# Side-chain swaps in an antibody Fv against MutT

The target is the 8-oxo-dGTP pyrophosphatase MutT (NUDIX family) from Flavobacteriaceae.

Target sequence: MKTLHIASVAIINPNKELLLVCKKNSEFYQLTGGKMQNGENDIETIIREAKEEIGLEIQPHQLTFLGSHQTKAVNEHNTMVHGYVYWLHLPYFFEPVIANEIDKFVWMNKNNYQEYSWAHLAKELVQPKWLSL

Starting Fv, numbered sequentially along each chain: VH: EVQLVESGGGLVQPGGSLRLSCAASGFTSSFGPMHWVRQAPGKGLEWVASIQPYFGDTSYADSVKGRFTISADTSKNTAYLQMNSLRAEDTAVYYCARLGVSDEDPPSPFTMSYWGQGTLVTVSS VL: DIQMTQSPSSLSASVGDRVTITCRASQSINTFLAWYQQKPGSAPSLLIYSATRLYSGVPSRFSGSRSGTDFTLTISSLQPEDFATYYCQQNLPSPPYTFGQGTKVEIK

In silico complex, binder last:
């Protein structure tokens, strides 16, 4: 059993909608984020991945720790994910500039979120906390 | 100036209770976790409990689960540790600690860049 | 639970010596490791965060390194004010947040 250490950000707009992204050739919507690279900590990983995936510049002080969670990866065989997730509450509306391996995104709201397949980390840790907002 | 001040320590008999306070000042804004760490006389550091004030999530070391309760009052910038059913092995200096919010602070919320001076709890007959 | 095995438990050294203290984690903690210094009668103070990052205001003679689950604190030239007890702490954002048992650095 392989364990990946993942750092991710739950991005919330002023309407309390949650941004999820979807990789090319995947059906699962996931948080912006990724594997911690050699020498990075969780905050540094989030800042790098957000710039690469959606063109968003994040400062460390904008992030609030949401929680950590272990679950099975949706996109990798025999792999556990240990996720470290932060909130980012944007005071403005933001249009993602998707890039890298991301080919689509959705701003989830209380009316649409059940129409999409959520990656396990997003569904198990983030969705319950997001719905309570 | 950032400051953490513990209070509420003292001498208590086994089975008794105490409530510790950790008053924070000088923090401009933070929703990072607040922690209690203890040190028995002549011994090392032991994490006791943490609270994430934004969601109110709490966690406890196995040695204190069911006996201690951590809480926070964000309007007073104060964390509390309610200690019940105290035992001799709970005798220690109790520190509160947290991550600061300046540009120079570590990014991880469980790195403890600010510590109080501690309050002594003695559990003895 | 993740165990942090710190060694040595104590050492004696002279001013100017190079001092090396190690911690081993029982499983992967990535870079989530901090080093603290504690002088008698005082609260701990942060030296190193994220395994290798020097905290602001800490003298450059302190450094941290990582090889897998083995972590090292090095004092390149020991000073009189460095005689203290040193603790490592794994701090994955997933409790418990385990400390090593400490290393006391004493004057020879």
């Amino acid at each position: 059993m392989k364990t990946l250490h993942i750092a991710s950000v739950a991005i919330i707009n002023p309407n309390k909608e949650l941004l999820l992204v979807c990789k090319k050739n995947s059906e699962f919507y996931q948080l912006t984020g990724g594997k911690m690279q050699n020498g990075e900590n969780d905050i540094e990983t989030i800042i790098r991945e957000a710039k690469e995936e959606i063109g968003l510049e994040i400062q460390p002080h904008q992030l609030t720790f949401l929680g950590s969670h272990q679950t099975k990866a949706v996109n990798e065989h025999n792999t556990m994910v240990h996720g470290y997730v932060y909130w980012l509450h944007l005071p403005y509306f933001f249009e993602p500039v998707i890039a890298n391996e991301i080919d689509k995104f959705v701003w989830m709201n209380k009316n649409n979120y059940q129409e999409y397949s959520w990656a396990h980390l997003a569904k198990e840790l983030v969705q319950p906390k997001w719905l309570s907002l | 100036e950032v400051q953490l001040v513990e209070s509420g320590g003292g001498l208590v008999q086994p089975g008794g209770s105490l409530r510790l306070s950790c008053a924070a000042s000088g923090f401009t804004s933070s929703f990072g976790p607040m922690h209690w760490v203890r040190q028995a006389p002549g011994k090392g550091l032991e994490w006791v409990a943490s609270i994430q004030p934004y969601f109110g999530d709490t966690s406890y070391a196995d040695s204190v689960k069911g006996r201690f309760t951590i809480s926070a009052d964000t309007s007073k910038n104060t964390a509390y540790l309610q200690m019940n059913s105290l035992r001799a092995e709970d005798t220690a200096v109790y520190y509160c600690a947290r991550l600061g919010v300046s540009d120079e602070d570590p990014p991880s919320p469980f790195t403890m860049s600010y510590w109080g001076q501690g309050t002594l709890v003695t559990v003895s007959s | 639970d993740i165990q942090m095995t710190q060694s040595p438990s104590s050492l004696s050294a002279s001013v100017g010596d190079r001092v090396t203290i190690t911690c081993r984690a029982s499983q992967s903690i990535n870079t989530f490791l901090a080093w603290y210094q504690q002088k008698p009668g005082s609260a701990p103070s942060l030296l190193i965060y994220s395994a290798t990052r020097l905290y602001s205001g800490v003298p450059s003679r302190f450094s941290g390194s990582r090889s897998g689950t083995d972590f090292t604190l090095t004092i390149s030239s020991l000073q009189p004010e460095d005689f203290a007890t040193y603790y490592c702490q794994q701090n994955l954002p997933s409790p418990p947040y385990t400390f090593g048992q400490g290393t006391k650095v004493e004057i020879k």

All structures and binding effects come from assessing computer-modelled interfaces, not from measurement.

## 1. VH Tyr54→Leu + VH Ser108→Tyr

VH Tyr54 rests on Trp87 and hydrogen-bonds to His89, while VH Ser108 grazes Asp42 and Tyr86 (residues without VH or VL are the target's). The mutant's predicted hold is looser than that of the starting design, which stays the current lead. No reliable pose emerges, though losing the tyrosine's contacts may contribute.

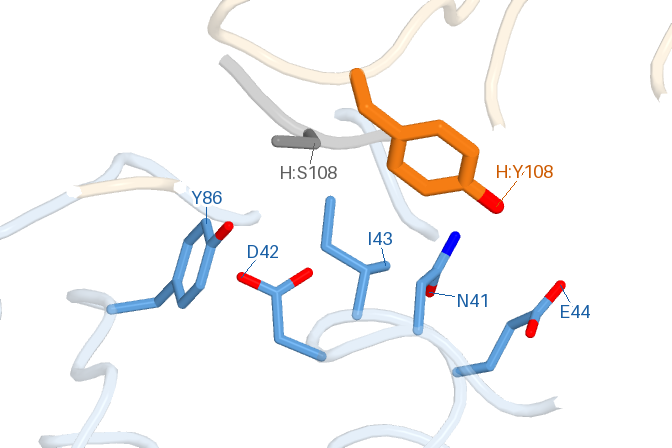
VH Ser108→Tyr near Asp42 and Tyr86, with the old side chain gray, the new one orange and target residues blue. Each close-up shows one of several predicted models, with close polar atoms joined by dashes; the discussion ignores those that don't recur across predictions.

## 2. VH Asp103→Pro + VL Asn30→Ile

VH Asp103 has no lasting contact, and VL Asn30 brushes His5, Met36 and Glu40. The modelled interface is likely far worse than the current lead's. Its pose is uncertain, so contacts cannot explain the drop.

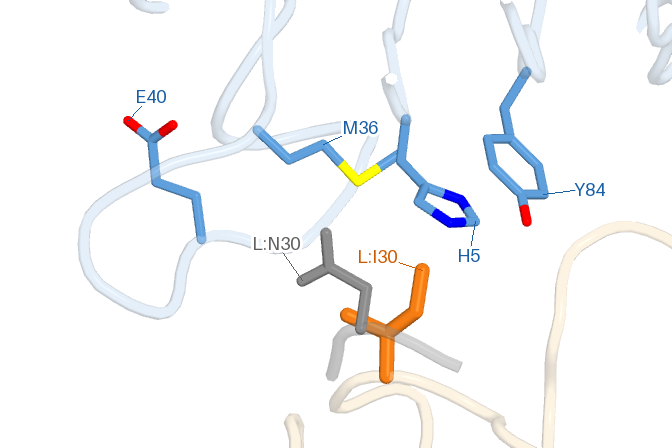
VL Asn30→Ile beside His5, Met36 and Glu40.

## 3. VH Pro106→Phe + VL Phe32→Tyr

VH Pro106 lacks a steady partner, while VL Phe32 lies against Met36, Asp42 and Tyr84. The pair is predicted to benefit binding greatly and is carried forward.

VH Phe106 covers Ile43, Glu44 and Pro60, and its backbone hydrogen-bonds to Asn41. VL Tyr32 keeps the same neighbors. VH Asp103 now engages His61, though a few packing contacts elsewhere lapse. The newly covered patch plausibly helps, but neither swap is tested alone.

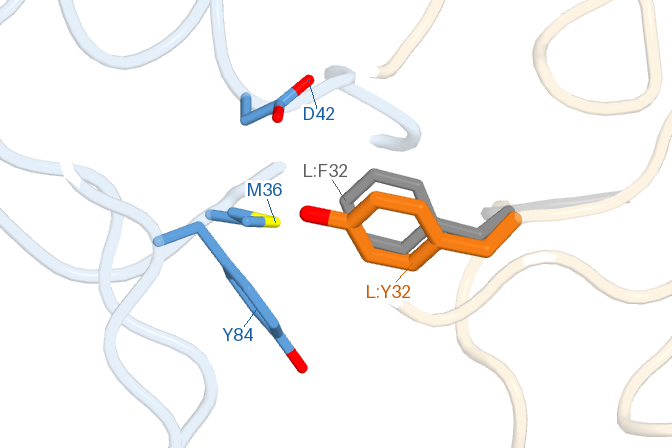
VL Phe32→Tyr with Met36, Asp42 and Tyr84.

## 4. VH Ser102→Ile + VH Phe110→Tyr

VH Ser102 skims Pro60, and VH Phe110 sits against Phe65. In the model, these swaps make the Fv less sticky than the current lead. VH Tyr110 still meets Phe65, but VH Ile102 finds no steady partner and VH Asp103 loses its packing against His61, suggesting a disturbed CDR-H3.

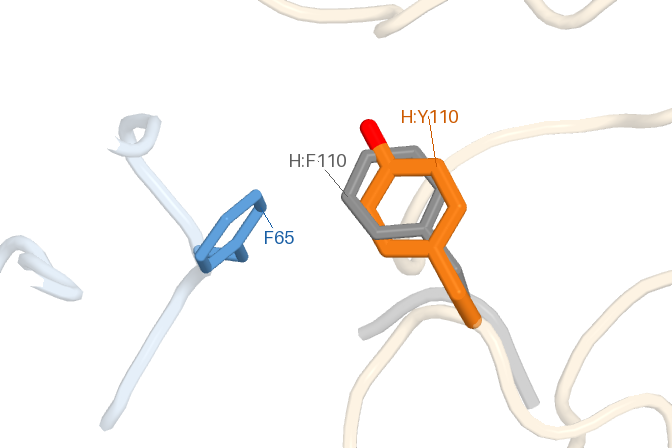
VH Phe110→Tyr next to Phe65.

## 5. VH Asp57→Phe + VH Val101→Pro + VH Ser102→Thr + VL Tyr32→Asp

VH Asp57 forms a salt bridge with Lys129, VH Val101 and VH Ser102 graze Pro60, and VL Tyr32 covers Met36, Asp42 and Tyr84. Together, the swaps appear to disfavor computed binding strongly. No dependable pose results. Removing the bridge and placing a carboxylate near Asp42 could both hurt.

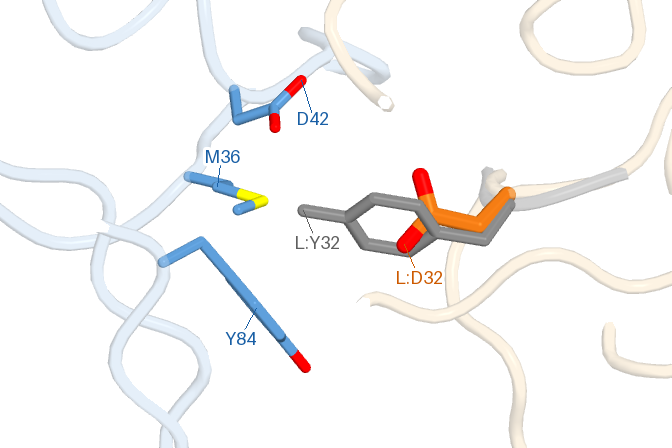
VL Tyr32→Asp, overlaid on the earlier pose, with Met36, Asp42 and Tyr84.

## 6. VH Phe55→Glu + VH Asp103→Ser + VH Pro109→Asp + VL Leu92→His

VH Phe55 leans on Trp87 and Lys129, VH Asp103 hydrogen-bonds to His61, VH Pro109 meets Phe65, and VL Leu92 brushes His5 and Tyr84. The predicted grip is far looser than the current lead's. The pose is unresolved, but two new charges at aromatic contacts are probably costly to bury.

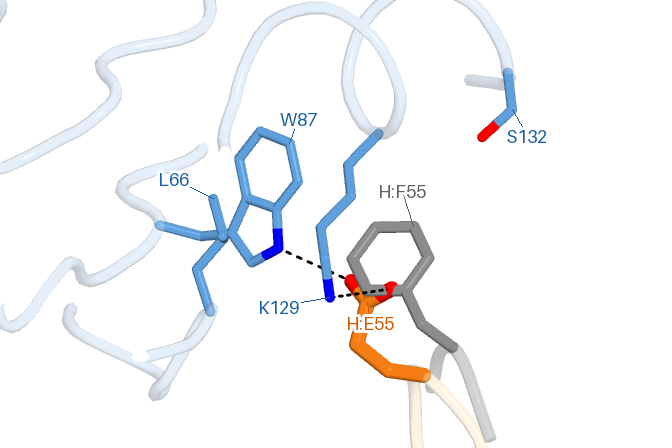
VH Phe55→Glu among Leu66, Trp87 and Lys129.

## 7. VH Phe55→Tyr + VH Asp103→Glu + VH Ser108→Gly + VH Pro109→Ile

VH Phe55 contacts Trp87 and Lys129, VH Asp103 holds His61, VH Ser108 skims Asp42 and Tyr86, and VH Pro109 touches Phe65. The computed interface is likely much poorer than the current lead's. The Fv cannot be placed reliably. Adding glycine while removing proline may leave CDR-H3 too flexible.

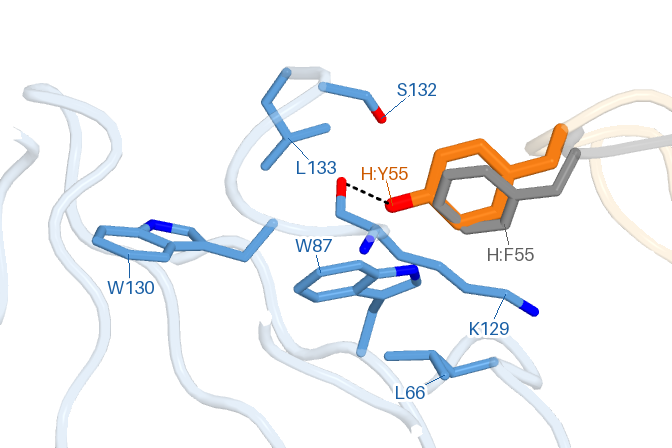
VH Phe55→Tyr near Trp87, Lys129 and Leu133.

## 8. VH Gln52→Lys + VH Phe106→Val + VH Pro109→Leu + VL Pro93→Leu

VH Gln52 hydrogen-bonds to the backbone of Phe65 and Leu66, and VH Phe106 covers Ile43, Glu44 and Pro60. VH Pro109 meets Phe65, while VL Pro93 contacts Ser68 and Tyr84. The set is predicted to be very detrimental to binding. No trustworthy pose remains, perhaps because several anchors change at once.

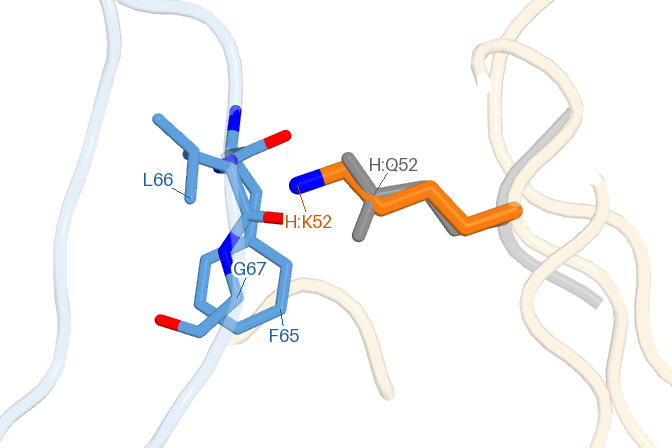
VH Gln52→Lys, overlaid on the earlier pose, beside Phe65, Leu66 and Gly67.

## 9. VH Phe110→Leu + VL Arg53→Ser

VH Phe110 presses on Phe65, and VL Arg53 forms a salt bridge with Glu44. The modelled mutant is less sticky than the current lead. Neither replacement keeps a steady contact, and VL Tyr32 loses Tyr84. The smaller side chains probably fall short of their partners.

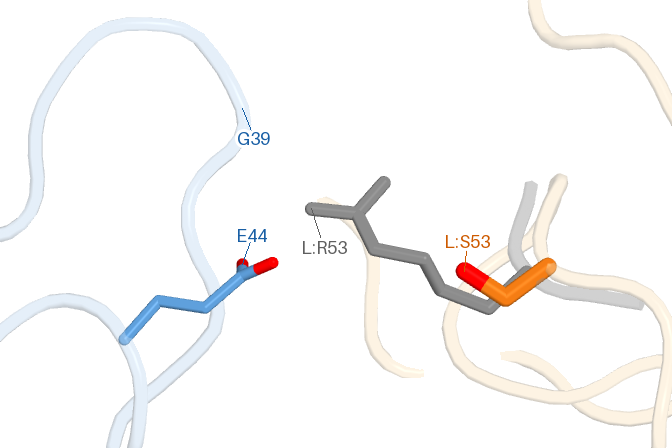
VL Arg53→Ser with Gly39 and Glu44.

## 10. VH Tyr54→Gln + VL Asn30→Ile

In the current lead, VH Tyr54 only grazes Trp87 and Leu133, and VL Asn30 brushes His5, Met36 and Glu40. The pair appears to favor predicted binding and is kept.

VH Gln54 hydrogen-bonds to Trp87, and VL Ile30 settles against His5, so firmer contacts may explain the gain. The same isoleucine appeared in mutant 2, showing that a losing combination need not rule out its parts.

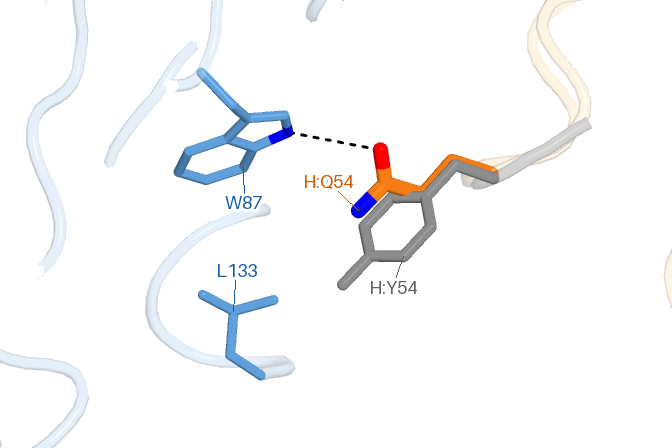
VH Tyr54→Gln beside Trp87 and Leu133.

## 11. VH Phe55→Glu + VH Asp57→Asn + VH Ser108→Tyr + VL Thr31→Lys

VH Phe55 lies on Trp87 and Lys129, VH Asp57 pairs with Lys129, VH Ser108 skims Asp42 and Tyr86, and VL Thr31 meets Gly39. The expected hold is far weaker than the current lead's. The pose is uncertain, though losing both ring and salt bridge at Lys129 is a plausible cause.

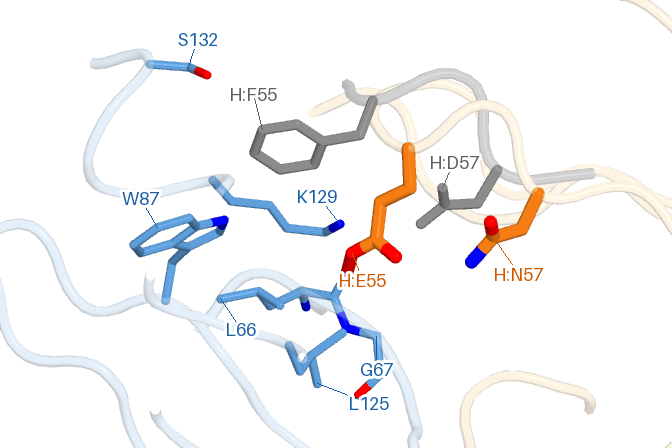
VH Phe55→Glu + VH Asp57→Asn near Leu66, Trp87 and Lys129.

## 12. VH Ser108→Lys + VH Pro109→Ile

VH Ser108 lightly touches Asp42 and Tyr86, and VH Pro109 rests on Phe65. The modelled interface is likely far worse than the current lead's. No clear pose forms. This stretch may need compact residues or proline's rigidity.

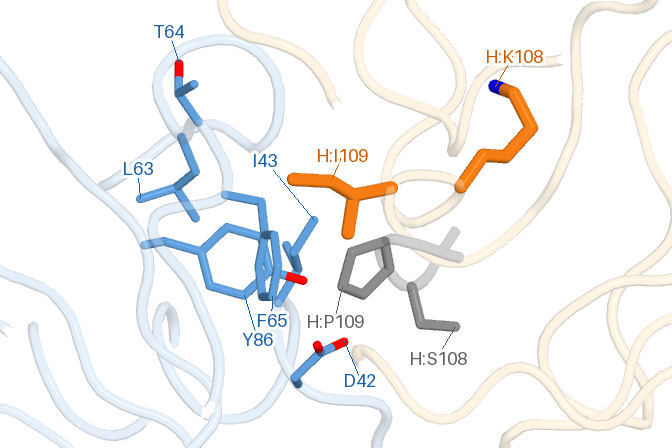
VH Ser108→Lys + VH Pro109→Ile, overlaid on the earlier pose, with Asp42, Phe65 and Tyr86.

## 13. VH Val101→Lys + VH Phe106→Leu

VH Val101 grazes Ile43 and Pro60, while VH Phe106 covers both, along with Glu44, and bonds to Asn41. The swaps are predicted to harm binding severely.

VH Leu106 retains those contacts and VL Tyr32 gains a hydrogen bond to Asp42, but VH Lys101 only brushes Pro60 and Leu63, and VH Asp103 loses contacts with His61. A shifted loop may contribute, although the contacts hardly explain so large a drop.

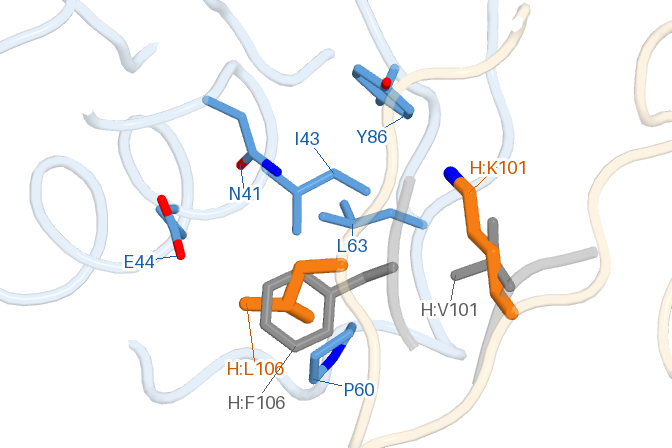
VH Val101→Lys + VH Phe106→Leu around Ile43, Glu44 and Pro60.

## 14. VH Pro33→Leu + VH Asp103→Pro + VH Asp105→Asn + VL Leu92→Tyr

VH Pro33 skims Phe65, VH Asp103 engages Pro60 and His61, VH Asp105 has no steady partner, and VL Leu92 grazes His5 and Tyr84. The mutant is computed to be stickier and becomes the current lead.

VH Leu33 reaches Phe65, VH Pro103 rests on His61, and VH Asn105 stays free. VL Tyr92 hydrogen-bonds to His5 and lies against it and His82. VH Ser108 gains a bond to Asp42, while VL Pro93 loses one to Ser68. Added packing probably outweighs the lost hydrogen bonds. Both swaps from mutant 2 are now present, so their effect seems to depend on context.

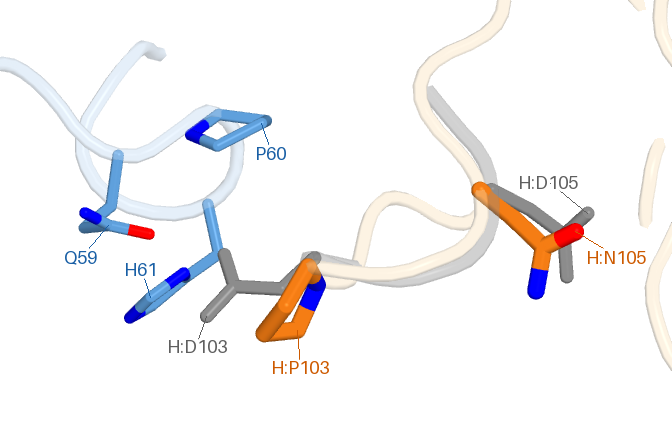
VH Asp103→Pro + VH Asp105→Asn near Gln59, Pro60 and His61.

## 15. VH Phe55→Leu + VL Tyr92→Pro

VH Phe55 contacts Trp87 and Lys129, and VL Tyr92 engages His5 and His82. Jointly, the swaps appear to disfavor modelled binding sharply. No reliable pose is found, possibly because two well-placed rings disappear.

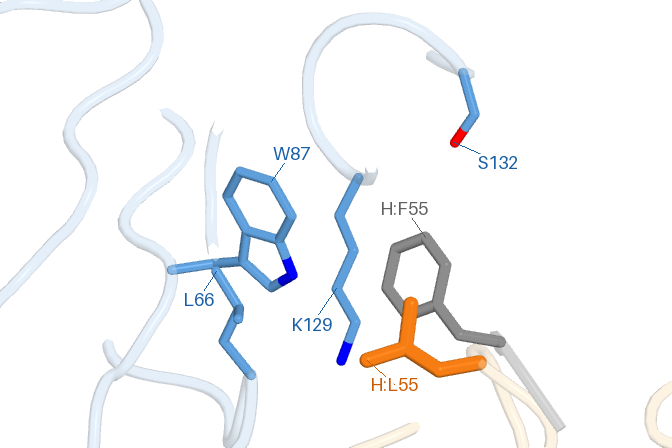
VH Phe55→Leu, overlaid on the earlier pose, beside Trp87 and Lys129.

## 16. VL Tyr32→Phe + VL Arg53→Ser

VL Tyr32 covers Met36, Asp42 and Tyr84, and VL Arg53 pairs with Glu44. The predicted hold is much looser than the current lead's. VL Phe32 misses Asp42, VL Ser53 has no partner, and VL Ile30 loses Met36. Giving up contacts with both acidic residues likely matters.

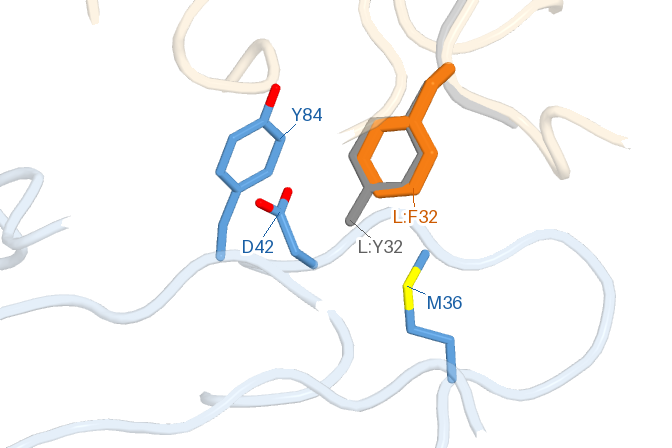
VL Tyr32→Phe with Met36, Asp42 and Tyr84.

## 17. VH Pro103→Leu + VH Pro109→Trp + VL Pro93→Ile + VL Ser94→Leu

VH Pro103 meets His61, and VH Pro109 nestles among Phe65, Tyr84 and Tyr86. VL Pro93 spans His82 to Tyr84, while VL Ser94 brushes His82. The computed interface is likely far poorer than the current lead's.

VH Leu103 moves to Gln59, VH Trp109 trades Tyr86 for Ser68, and both new VL residues reach Gln70. VH Gln52, VH Phe110 and VL Ile30 each lose a packing contact. Despite some new hydrogen bonds, replacing three prolines may distort the loops.

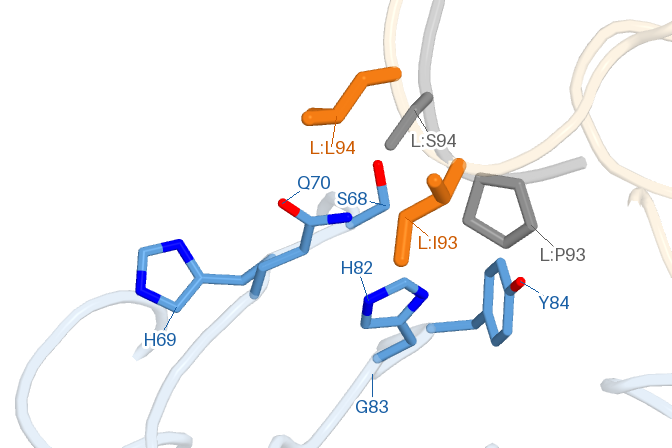
VL Pro93→Ile + VL Ser94→Leu near Ser68, Gln70, His82 and Tyr84.

## Final design

Mutant 14 is the overall best, with a confidently modelled interface and far better predicted binding than the start. It combines the swaps of mutants 3, 10 and 14.

Final sequence: VH: EVQLVESGGGLVQPGGSLRLSCAASGFTSSFGLMHWVRQAPGKGLEWVASIQPQFGDTSYADSVKGRFTISADTSKNTAYLQMNSLRAEDTAVYYCARLGVSPENFPSPFTMSYWGQGTLVTVSS VL: DIQMTQSPSSLSASVGDRVTITCRASQSIITYLAWYQQKPGSAPSLLIYSATRLYSGVPSRFSGSRSGTDFTLTISSLQPEDFATYYCQQNYPSPPYTFGQGTKVEIK

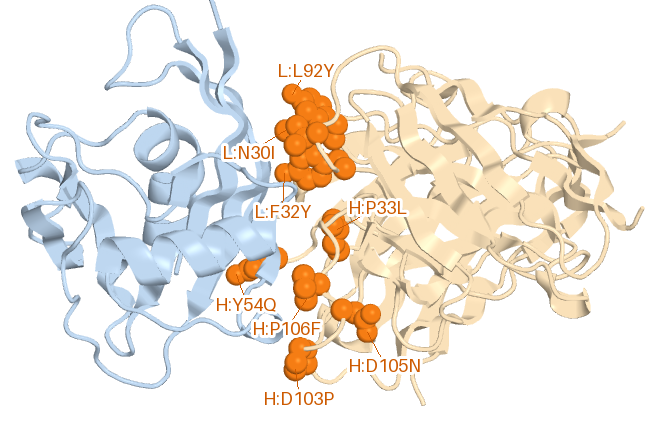
The final complex, with the target pale blue, the Fv pale orange and side chains that differ from the start as orange spheres.

## What this target wants

The predictions favor nonpolar cover for Phe65, Tyr84 and Tyr86, supplied by VH Leu33, VH Pro109, VH Phe110 and VL Pro93. They also favor aromatic rings nearby: VH Phe55 at Trp87, VH Phe106 at Ile43 and Pro60, VL Tyr32 at Met36 and Asp42, and VL Tyr92 at His5, which VL Ile30 also touches. The preferred polar partners are VH Asp57 for Lys129, VL Arg53 for Glu44, VH Ser108 for Asp42 and VH Gln52 for the Phe65 backbone.

Every mutant combines swaps, so single-position preferences remain inferences. Even so, the predictions argue against charges at aromatic contacts, bulk at VH position 108, replacing VH Phe55 or VH Pro109, shrinking VH Phe106 and breaking either salt bridge.